# Mutating an antibody Fv against a group II intron maturase domain

The starting design is an antibody Fv that sits on a mostly helical face of its target, the group II intron maturase-specific domain-containing protein from Actinomycetes.

Target sequence: MHIGYTLGEFARWLNPIIRGWMQYYGAFYRTELYPLLKRINYYLMRWVRKKYRRLKTFKDFHRRWKQVTTAYPLFFAHWKWVQSIW

Starting design: VH: QVQLVQSGAEVKKPGASVKVSCKASGYLFIFFFMNWVRQAPGQGLEWMGNIFPFSGRANYNEKFKNRVTMTRDTSTSTVYMELSSLRSEDTAVYYCARIWNFRFDYWGQGTLVTVSS VL: DIVMTQSPDSLAVSLGERATINCKSSQSLYRSKQQKNLLTWYQQKPGQPPKLLIYWASTRYSGVPDRFSGSGSGTDFTLTISSLQAEDVAVYYCQNVATPTTTFGGGTKVEIK

Here is the predicted structure of the unmutated complex.
């Protein structure tokens, strides 16, 4: 099934929205910026762990997250600033 | 499919308070600032302030900061604006509006608040 | 606060003719980080909330007809309706979004002559 395409399609859909948030909050509300970006990663974690059976344990998810963010540090627009969930 | 639905019209006496609600649907509510803008009859638009539903932090126009309180309920995706010590010049239509990337792209239908003795 | 001044206060234009609305800000709305003039135009018909027309001074919002165009930079901006239609009778507002305290122009009422 197209799990990899779903993540890539999700990033293409979400990235313009994330860039809009980064522009506006970066201009006026910087103290809100990084907590918001970390919250996005939290929702991505929950979504990924629900979608992919191999990633249901936190250990397996965390290993894959590190692999992906290291290999593709700009896959989501906000990862240039915040790649952590915690 | 973004919708902002506001509470119904209100009639108040001077000195009272009013609380207007704005229920959001069709988008990621906590990630977008919500703004409040009012319009007196036959007059222009006046920004009152905003609230960030993620944190609950509000920012107020100095003109209103001693009389306005903005709050939200994330479980119902609703923002509230409460204006106290009402005067006749507070008679206006009150709008909620979402901002994204420097523009108010979606507006509520407006709530008429009439202040009369 | 940035003061927004619109002119004229009202405008009567024959159907199919050009309508021009001016907006001036007390300070430049250009922001180098965004590389945009952070000025927005709205249309408001009686009994309705404002509708977004133009953002970044000159970019039409989705679904806005081609007859609406925005121009200008810095402190001087213009909204043009190239061929006025009956449904364009409304009040038009400019808005400063270059500062966190956002401000609106006083509005320009457009009517059919």
């Amino acid at each position: 099934m197209h799990i990899g395409y779903t993540l890539g399609e999700f990033a293409r859909w979400l990235n313009p929205i994330i860039r809009g948030w980064m522009q506006y909050y970066g201009a006026f509300y910087r103290t809100e910026l990084y907590p918001l970006l970390k919250r996005i990663n939290y929702y991505l974690m929950r979504w990924v762990r629900k979608k992919y059976r191999r990633l249901k344990t936190f250990k397996d998810f965390h290993r894959r997250w590190k692999q992906v963010t290291t290999a593709y540090p700009l896959f989501f627009a906000h990862w240039k600033w915040v790649q952590s969930i915690w | 499919q973004v919708q902002l639905v506001q509470s119904g019209a209100e009639v108040k006496k001077p000195g009272a308070s009013v609380k207007v609600s704005c229920k959001a649907s069709g988008y990621l509510f906590i990630f977008f600032f919500m703004n409040w803008v009012r319009q007196a009859p036959g007059q222009g638009l006046e920004w009152m302030g905003n609230i960030f539903p993620f944190s609950g932090r509000a920012n107020y126009n100095e003109k209103f900061k001693n009389r306005v309180t903005m709050t939200r309920d994330t479980s119902t995706s609703t923002v509230y604006m409460e204006l106290s010590s009402l005067r006749s010049e507070d008679t206006a239509v009150y709008y909620c509006a979402r901002i994204w990337n420097f523009r108010f792209d979606y507006w509520g239908q407006g709530t008429l608040v009439t202040v009369s003795s | 606060d940035i003061v927004m001044t619109q002119s004229p206060d009202s405008l009567a234009v024959s159907l199919g003719e050009r309508a021009t609305i001016n907006c001036k800000s007390s300070q430049s709305l250009y922001r180098s980080k965004q590389q945009k003039n952070l000025l927005t135009w709205y249309q408001q018909k009686p009994g309705q909330p404002p509708k977004l027309l133009i953002y970044w001074a000159s970019t039409r919002y989705s679904g806005v007809p081609d007859r609406f165009s925005g121009s200008g930079s810095g402190t001087d901006f213009t909204l043009t309706i190239s061929s006025l239609q009956a449904e364009d009778v409304a009040v038009y507002y400019c808005q400063n979004v270059a500062t966190p305290t956002t401000t609106f122009g006083g509005g320009t009422k457009v009517e059919i002559k």

Every structure here is computed, and every verdict on binding comes from a prediction rather than a measurement. Numbering is sequential along each chain; binder residues are marked heavy or light, and unmarked residues are the target's.

The heavy chain makes most of the contacts. CDR-H1 lies against W21, Y25 and the helix bearing L36, R39, I40 and Y43, while CDR-H2 covers Y29 and the stretch from E32 to R39. CDR-H3 runs from I17 to F28, and the light chain reaches Q23 and F28. Each round mutates the parent, the best design so far.

## Round 1: heavy S55G and F102H

We change S to G at heavy position 55 and F to H at heavy position 102. The serine hydrogen-bonds to E32, and the phenylalanine packs against Q23, Y24, A27 and F28. The predicted binding call is much weaker than the parent.

No reliable pose emerges. Losing a hydrogen bond could hurt, as could putting a polar ring on a largely hydrophobic patch, and we cannot separate the two.

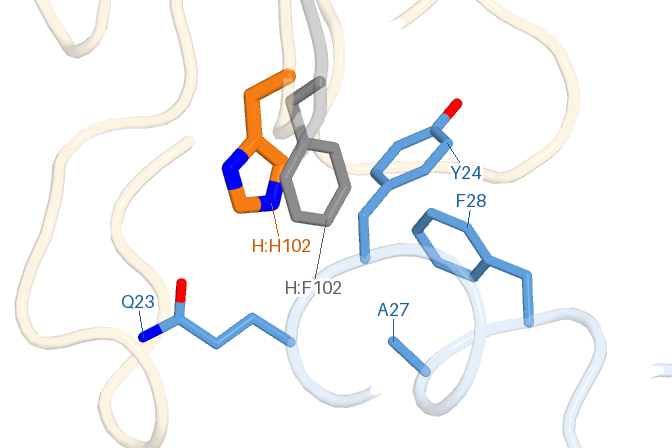
Heavy F102H with Q23, Y24, A27 and F28, showing the old side chain in gray, the new one in orange and target residues in blue. Each close-up shows one of several predicted models, with close polar atoms joined by dashes; the discussion ignores those that don't recur across predictions.

## Round 2: light Q34G and P100K

Q to G at light position 34 alters a hydrogen-bond partner of Q23, and P to K at light position 100 replaces a proline resting on F28. Should both be made, recognition of the target is predicted to continue about as before.

The glycine has no lasting contact, while the lysine lies against F28 and Y29. Unless the effects cancel, neither original side chain seems essential. The parent stays.

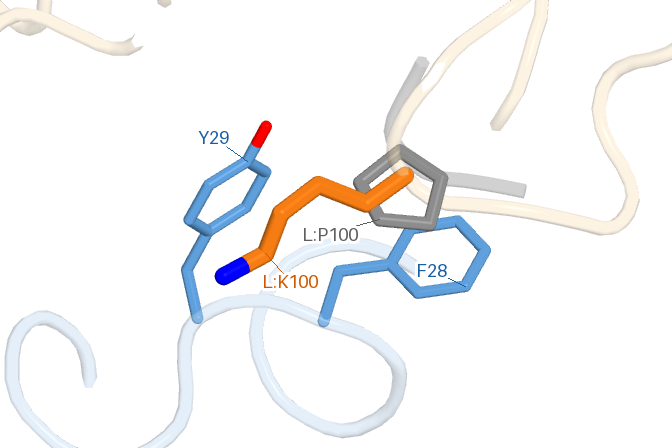
Light P100K with target F28 and Y29.

## Round 3: light A98D

Next is A to D at light position 98, where the alanine only grazes F28. Introducing it is predicted to lower binding sharply.

The complex cannot be placed with confidence, and so faint a contact hardly explains that. A carboxylate may be costly to bury beside an aromatic ring, or it may disturb CDR-L3.

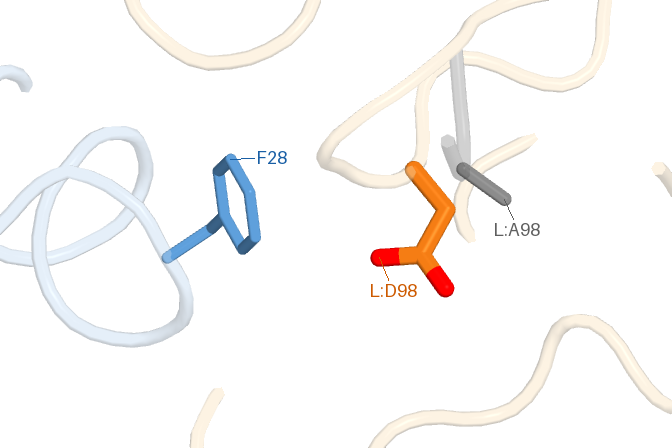
Light A98D beside target F28.

## Round 4: heavy F32I and F102Y

This round combines F to I at heavy position 32, which packs on W21, with F to Y at heavy position 102, on the patch from Q23 to F28. Engineered into the parent, the pair greatly loosens modelled binding.

Again there is no dependable pose. Isoleucine gives up a flat ring, and tyrosine adds a hydroxyl that needs room and a partner; either could be responsible.

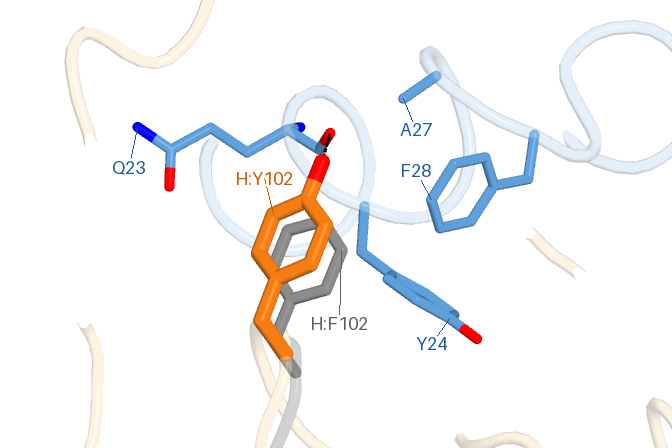
Heavy F102Y with target Q23, Y24, A27 and F28.

## Round 5: heavy F32V

Here F to V at heavy position 32 replaces the ring against W21, with no other mutation. With valine, predicted binding weakens.

The valine only brushes Y25, and heavy W100 now contacts W21. Heavy I30 leaves Y43, and heavy F31 leaves R39 and I40. The ring at 32 probably both covers W21 and holds CDR-H1 where its neighbors can reach the target.

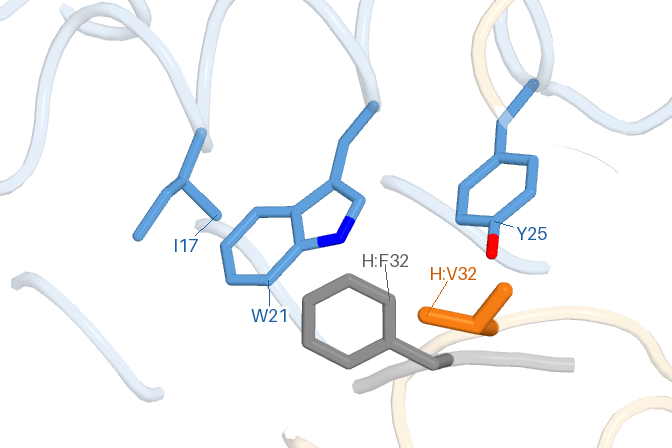
Heavy F32V with target I17, W21 and Y25.

## Round 6: heavy F32Y

The same W21 contact is now tested with F to Y at heavy position 32. This mutation is expected to leave binding essentially as is.

Tyrosine still packs on W21. The backbone of heavy F33 gains a hydrogen bond to Y25 and heavy R57 meets E32, while heavy I30 loses Y43. Set beside valine, this suggests that the ring is what matters. We keep the parent's phenylalanine.

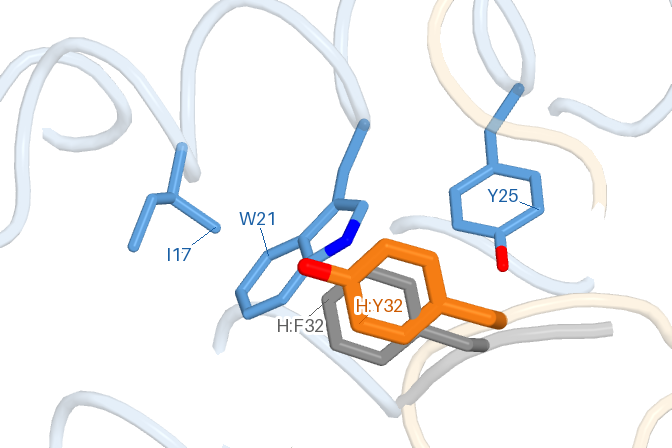
Heavy F32Y with target I17, W21 and Y25.

## Round 7: heavy I30S

I to S at heavy position 30 changes a side chain that leans on Y43. The computed call is binding roughly unchanged from the parent.

Serine finds no steady partner. The heavy F31 backbone gains a hydrogen bond to W21, and heavy W100 loses its bond to the I17 backbone. The isoleucine's contact with Y43 looks dispensable, but without a gain the mutation is dropped.

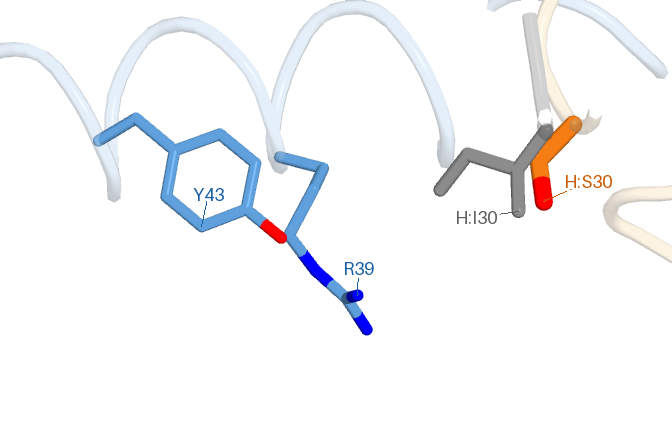
Heavy I30S near target R39 and Y43.

## Round 8: heavy F33W and F54Y

We make F to W at heavy position 33, which contacts Y25 and Y29, and F to Y at heavy position 54, which contacts P35, L36 and R39. Should both be made, recognition is predicted to deteriorate.

Tryptophan keeps both partners, but tyrosine holds only P35 and L36. Heavy F31 also loses R39 and Y43, and heavy I30 loses Y43. The extra bulk may push the loops off that helix, though neither mutation can be singled out.

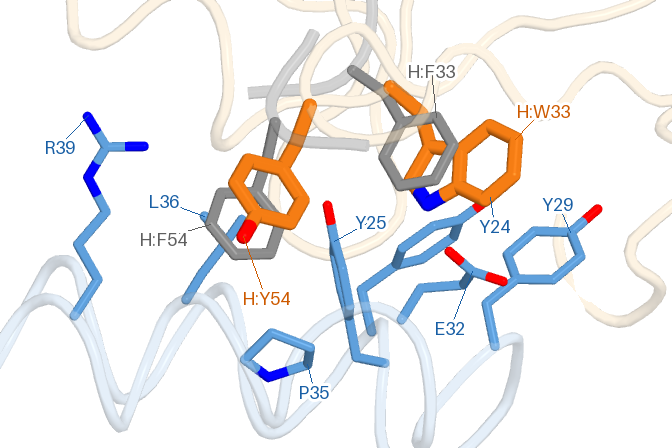
Heavy F54Y and F33W with target Y24, Y25, Y29, E32, P35, L36 and R39.

## Round 9: light Q34L

Q to L at light position 34 replaces the amide that hydrogen-bonds to Q23. Introducing it should leave predicted binding largely intact.

Leucine packs against Q23, heavy N101 supplies a hydrogen bond to it instead, and light K33 is no longer close to the like-charged R30. As in round 2, the glutamine's bond appears optional. The parent is retained.

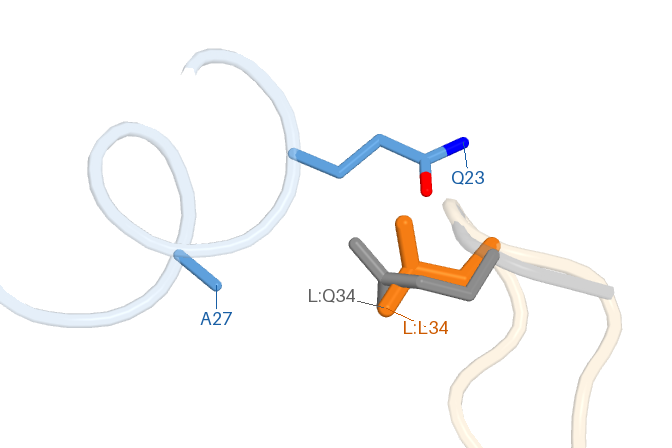
Light Q34L with target Q23 and A27.

## Round 10: heavy F52L

F to L at heavy position 52 alters a residue packed against Y25, E32 and L36. Engineered into the parent, the mutation tightens modelled binding.

Leucine keeps Y25 and E32 but gives up L36, and heavy F33 picks up Y24. A smaller hydrophobic side chain may let the neighboring ring settle more closely onto the target. This design becomes the parent.

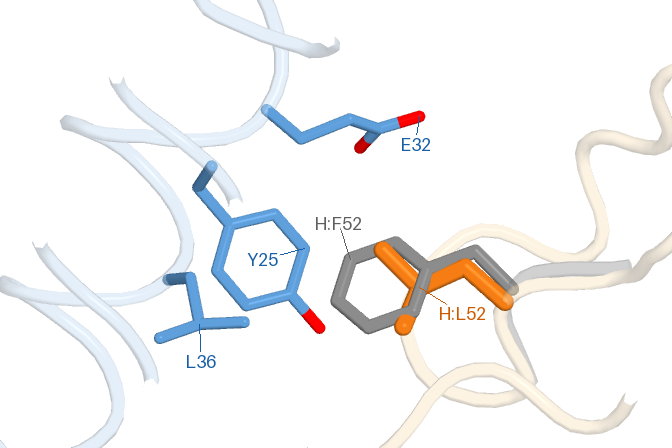
Heavy F52L with target Y25, E32 and L36.

## Round 11: heavy F32L and F102I

We pair F to L at heavy position 32, the partner of W21, with F to I at heavy position 102, the partner of Q23, Y24, A27 and F28. With these mutations, predicted binding falls steeply.

No convincing pose is found. Both replacements are hydrophobic, so greasiness alone is apparently not enough. Round 5 makes the lost ring at 32 a suspect, and the share belonging to 102 is unknown.

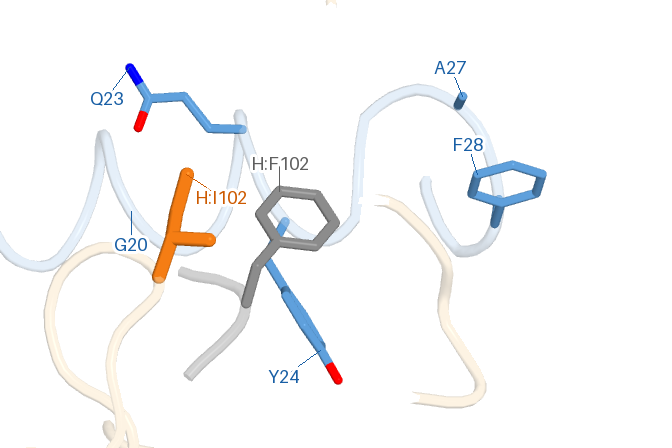
Heavy F102I with target G20, Q23, Y24, A27 and F28.

## Round 12: heavy S55R

S to R at heavy position 55 replaces the short hydrogen-bond donor facing E32. The mutation is expected to improve binding.

Arginine forms a salt bridge with E32, hydrogen-bonds to the T31 backbone and packs on P35. Heavy R57 gives up the salt bridge it had made to E32 and, along with heavy N59, packs on Y29. A long, positive side chain seems well suited to this acidic spot, and it is carried forward with heavy L52.

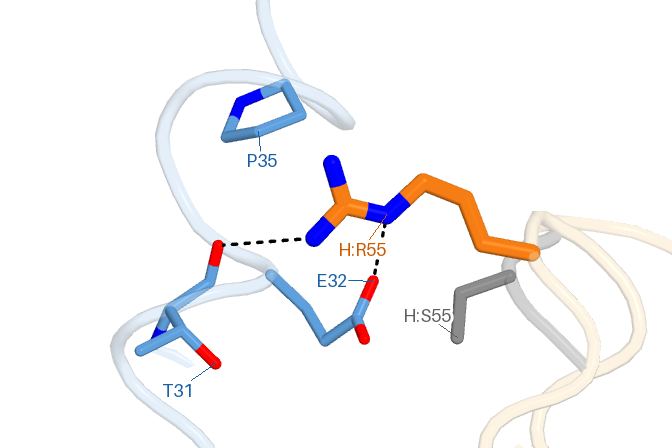
Heavy S55R with target T31, E32 and P35.

## Round 13: heavy R55Y

R to Y at heavy position 55 exchanges the arginine that engages T31, E32 and P35. The predicted call is weaker binding than the parent.

Tyrosine lies against E32 and hydrogen-bonds to its backbone. Heavy R57 returns to a salt bridge with E32 but loses Y29 and T31, and heavy L52 loses E32. A neutral ring apparently cannot replace the arginine's charge and reach, even with a neighbor compensating.

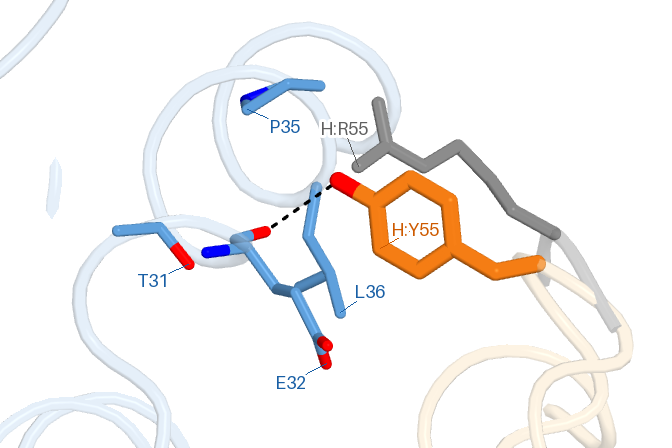
Heavy R55Y with target T31, E32, P35 and L36.

## Round 14: heavy F54L and R55H

F to L at heavy position 54, over P35, L36 and R39, comes with R to H at heavy position 55, the salt-bridge partner of E32. Should both be made, modelled recognition deteriorates.

Leucine misses P35, and histidine merely packs on E32, leaving the salt bridge to heavy R57. Heavy L52 loses E32, and Y43 passes from heavy I30 and F31 to heavy L28. Losing the arginine is a plausible cause, given round 13, but the leucine may contribute.

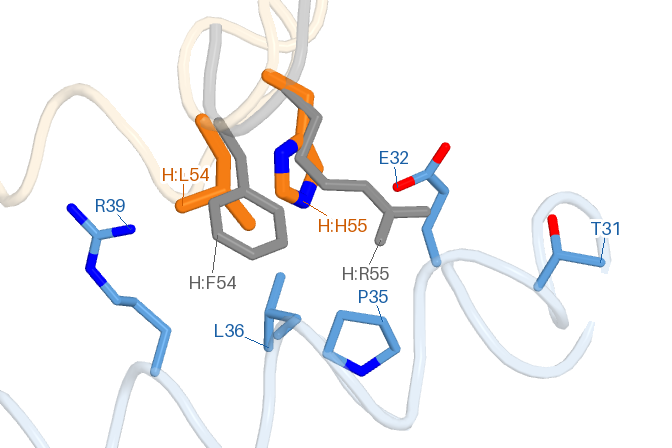
Heavy F54L and R55H with target T31, E32, P35, L36 and R39.

## Round 15: heavy F54M and light P100A

We combine F to M at heavy position 54, which covers P35, L36 and R39, with P to A at light position 100, which touches F28. Introducing the pair is predicted to raise binding.

Both new residues keep their predecessors' partners. Heavy L28 takes over Y43 from heavy I30 and F31, heavy I30 reaches R39, and heavy R55 packs against E32. Flexible methionine may fit the helix better, or alanine may relax CDR-L3; neither is tested alone. Both are kept.

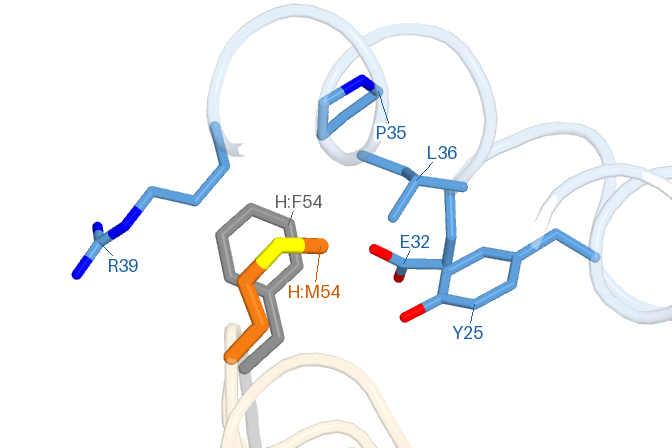
Heavy F54M with target Y25, E32, P35, L36 and R39.

## The resulting design

The best design overall comes from round 15 and carries heavy F52L, F54M and S55R with light P100A. Its interface is modelled with confidence, and its predicted binding is far better than at the start.

Final design: VH: QVQLVQSGAEVKKPGASVKVSCKASGYLFIFFFMNWVRQAPGQGLEWMGNILPMRGRANYNEKFKNRVTMTRDTSTSTVYMELSSLRSEDTAVYYCARIWNFRFDYWGQGTLVTVSS VL: DIVMTQSPDSLAVSLGERATINCKSSQSLYRSKQQKNLLTWYQQKPGQPPKLLIYWASTRYSGVPDRFSGSGSGTDFTLTISSLQAEDVAVYYCQNVATATTTFGGGTKVEIK

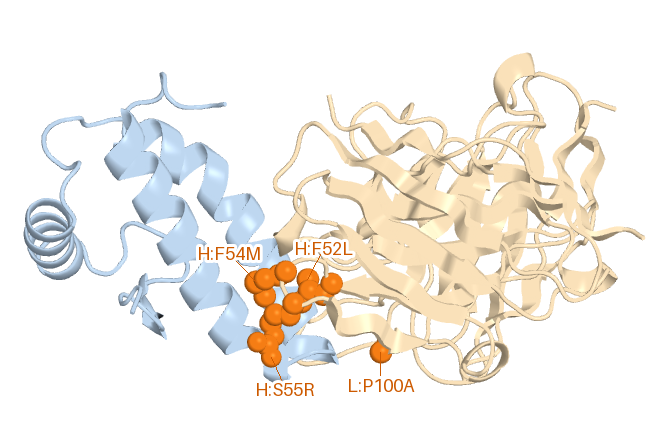
The whole final complex, with the target in pale blue, the binder in pale orange and side chains that differ from the start as orange spheres.

## What this target wants from a binder

The predictions favor an aromatic core on the target's helical face. Heavy F31 covers W21, L36, R39 and I40, heavy F33 meets Y24, Y25 and Y29, and heavy W100 lies on I17 and G20, although none is mutated alone. Heavy 32 prefers a ring against W21, either F or Y. Heavy F102 is best left on the patch from Q23 to F28: every design replacing it fares far worse, though each carries a second mutation.

In CDR-H2, the models favor leucine over phenylalanine at heavy 52 and arginine at heavy 55, which in the final design joins heavy R57 in pairing with E32. Methionine at heavy 54 works in combination with alanine at light 100. Heavy 30 and light 34 and 100 appear tolerant.

The predictions argue against small aliphatic residues at heavy 32, neutral rings in place of heavy R55, enlarging heavy 33 and 54 together, and aspartate at light 98 beside F28.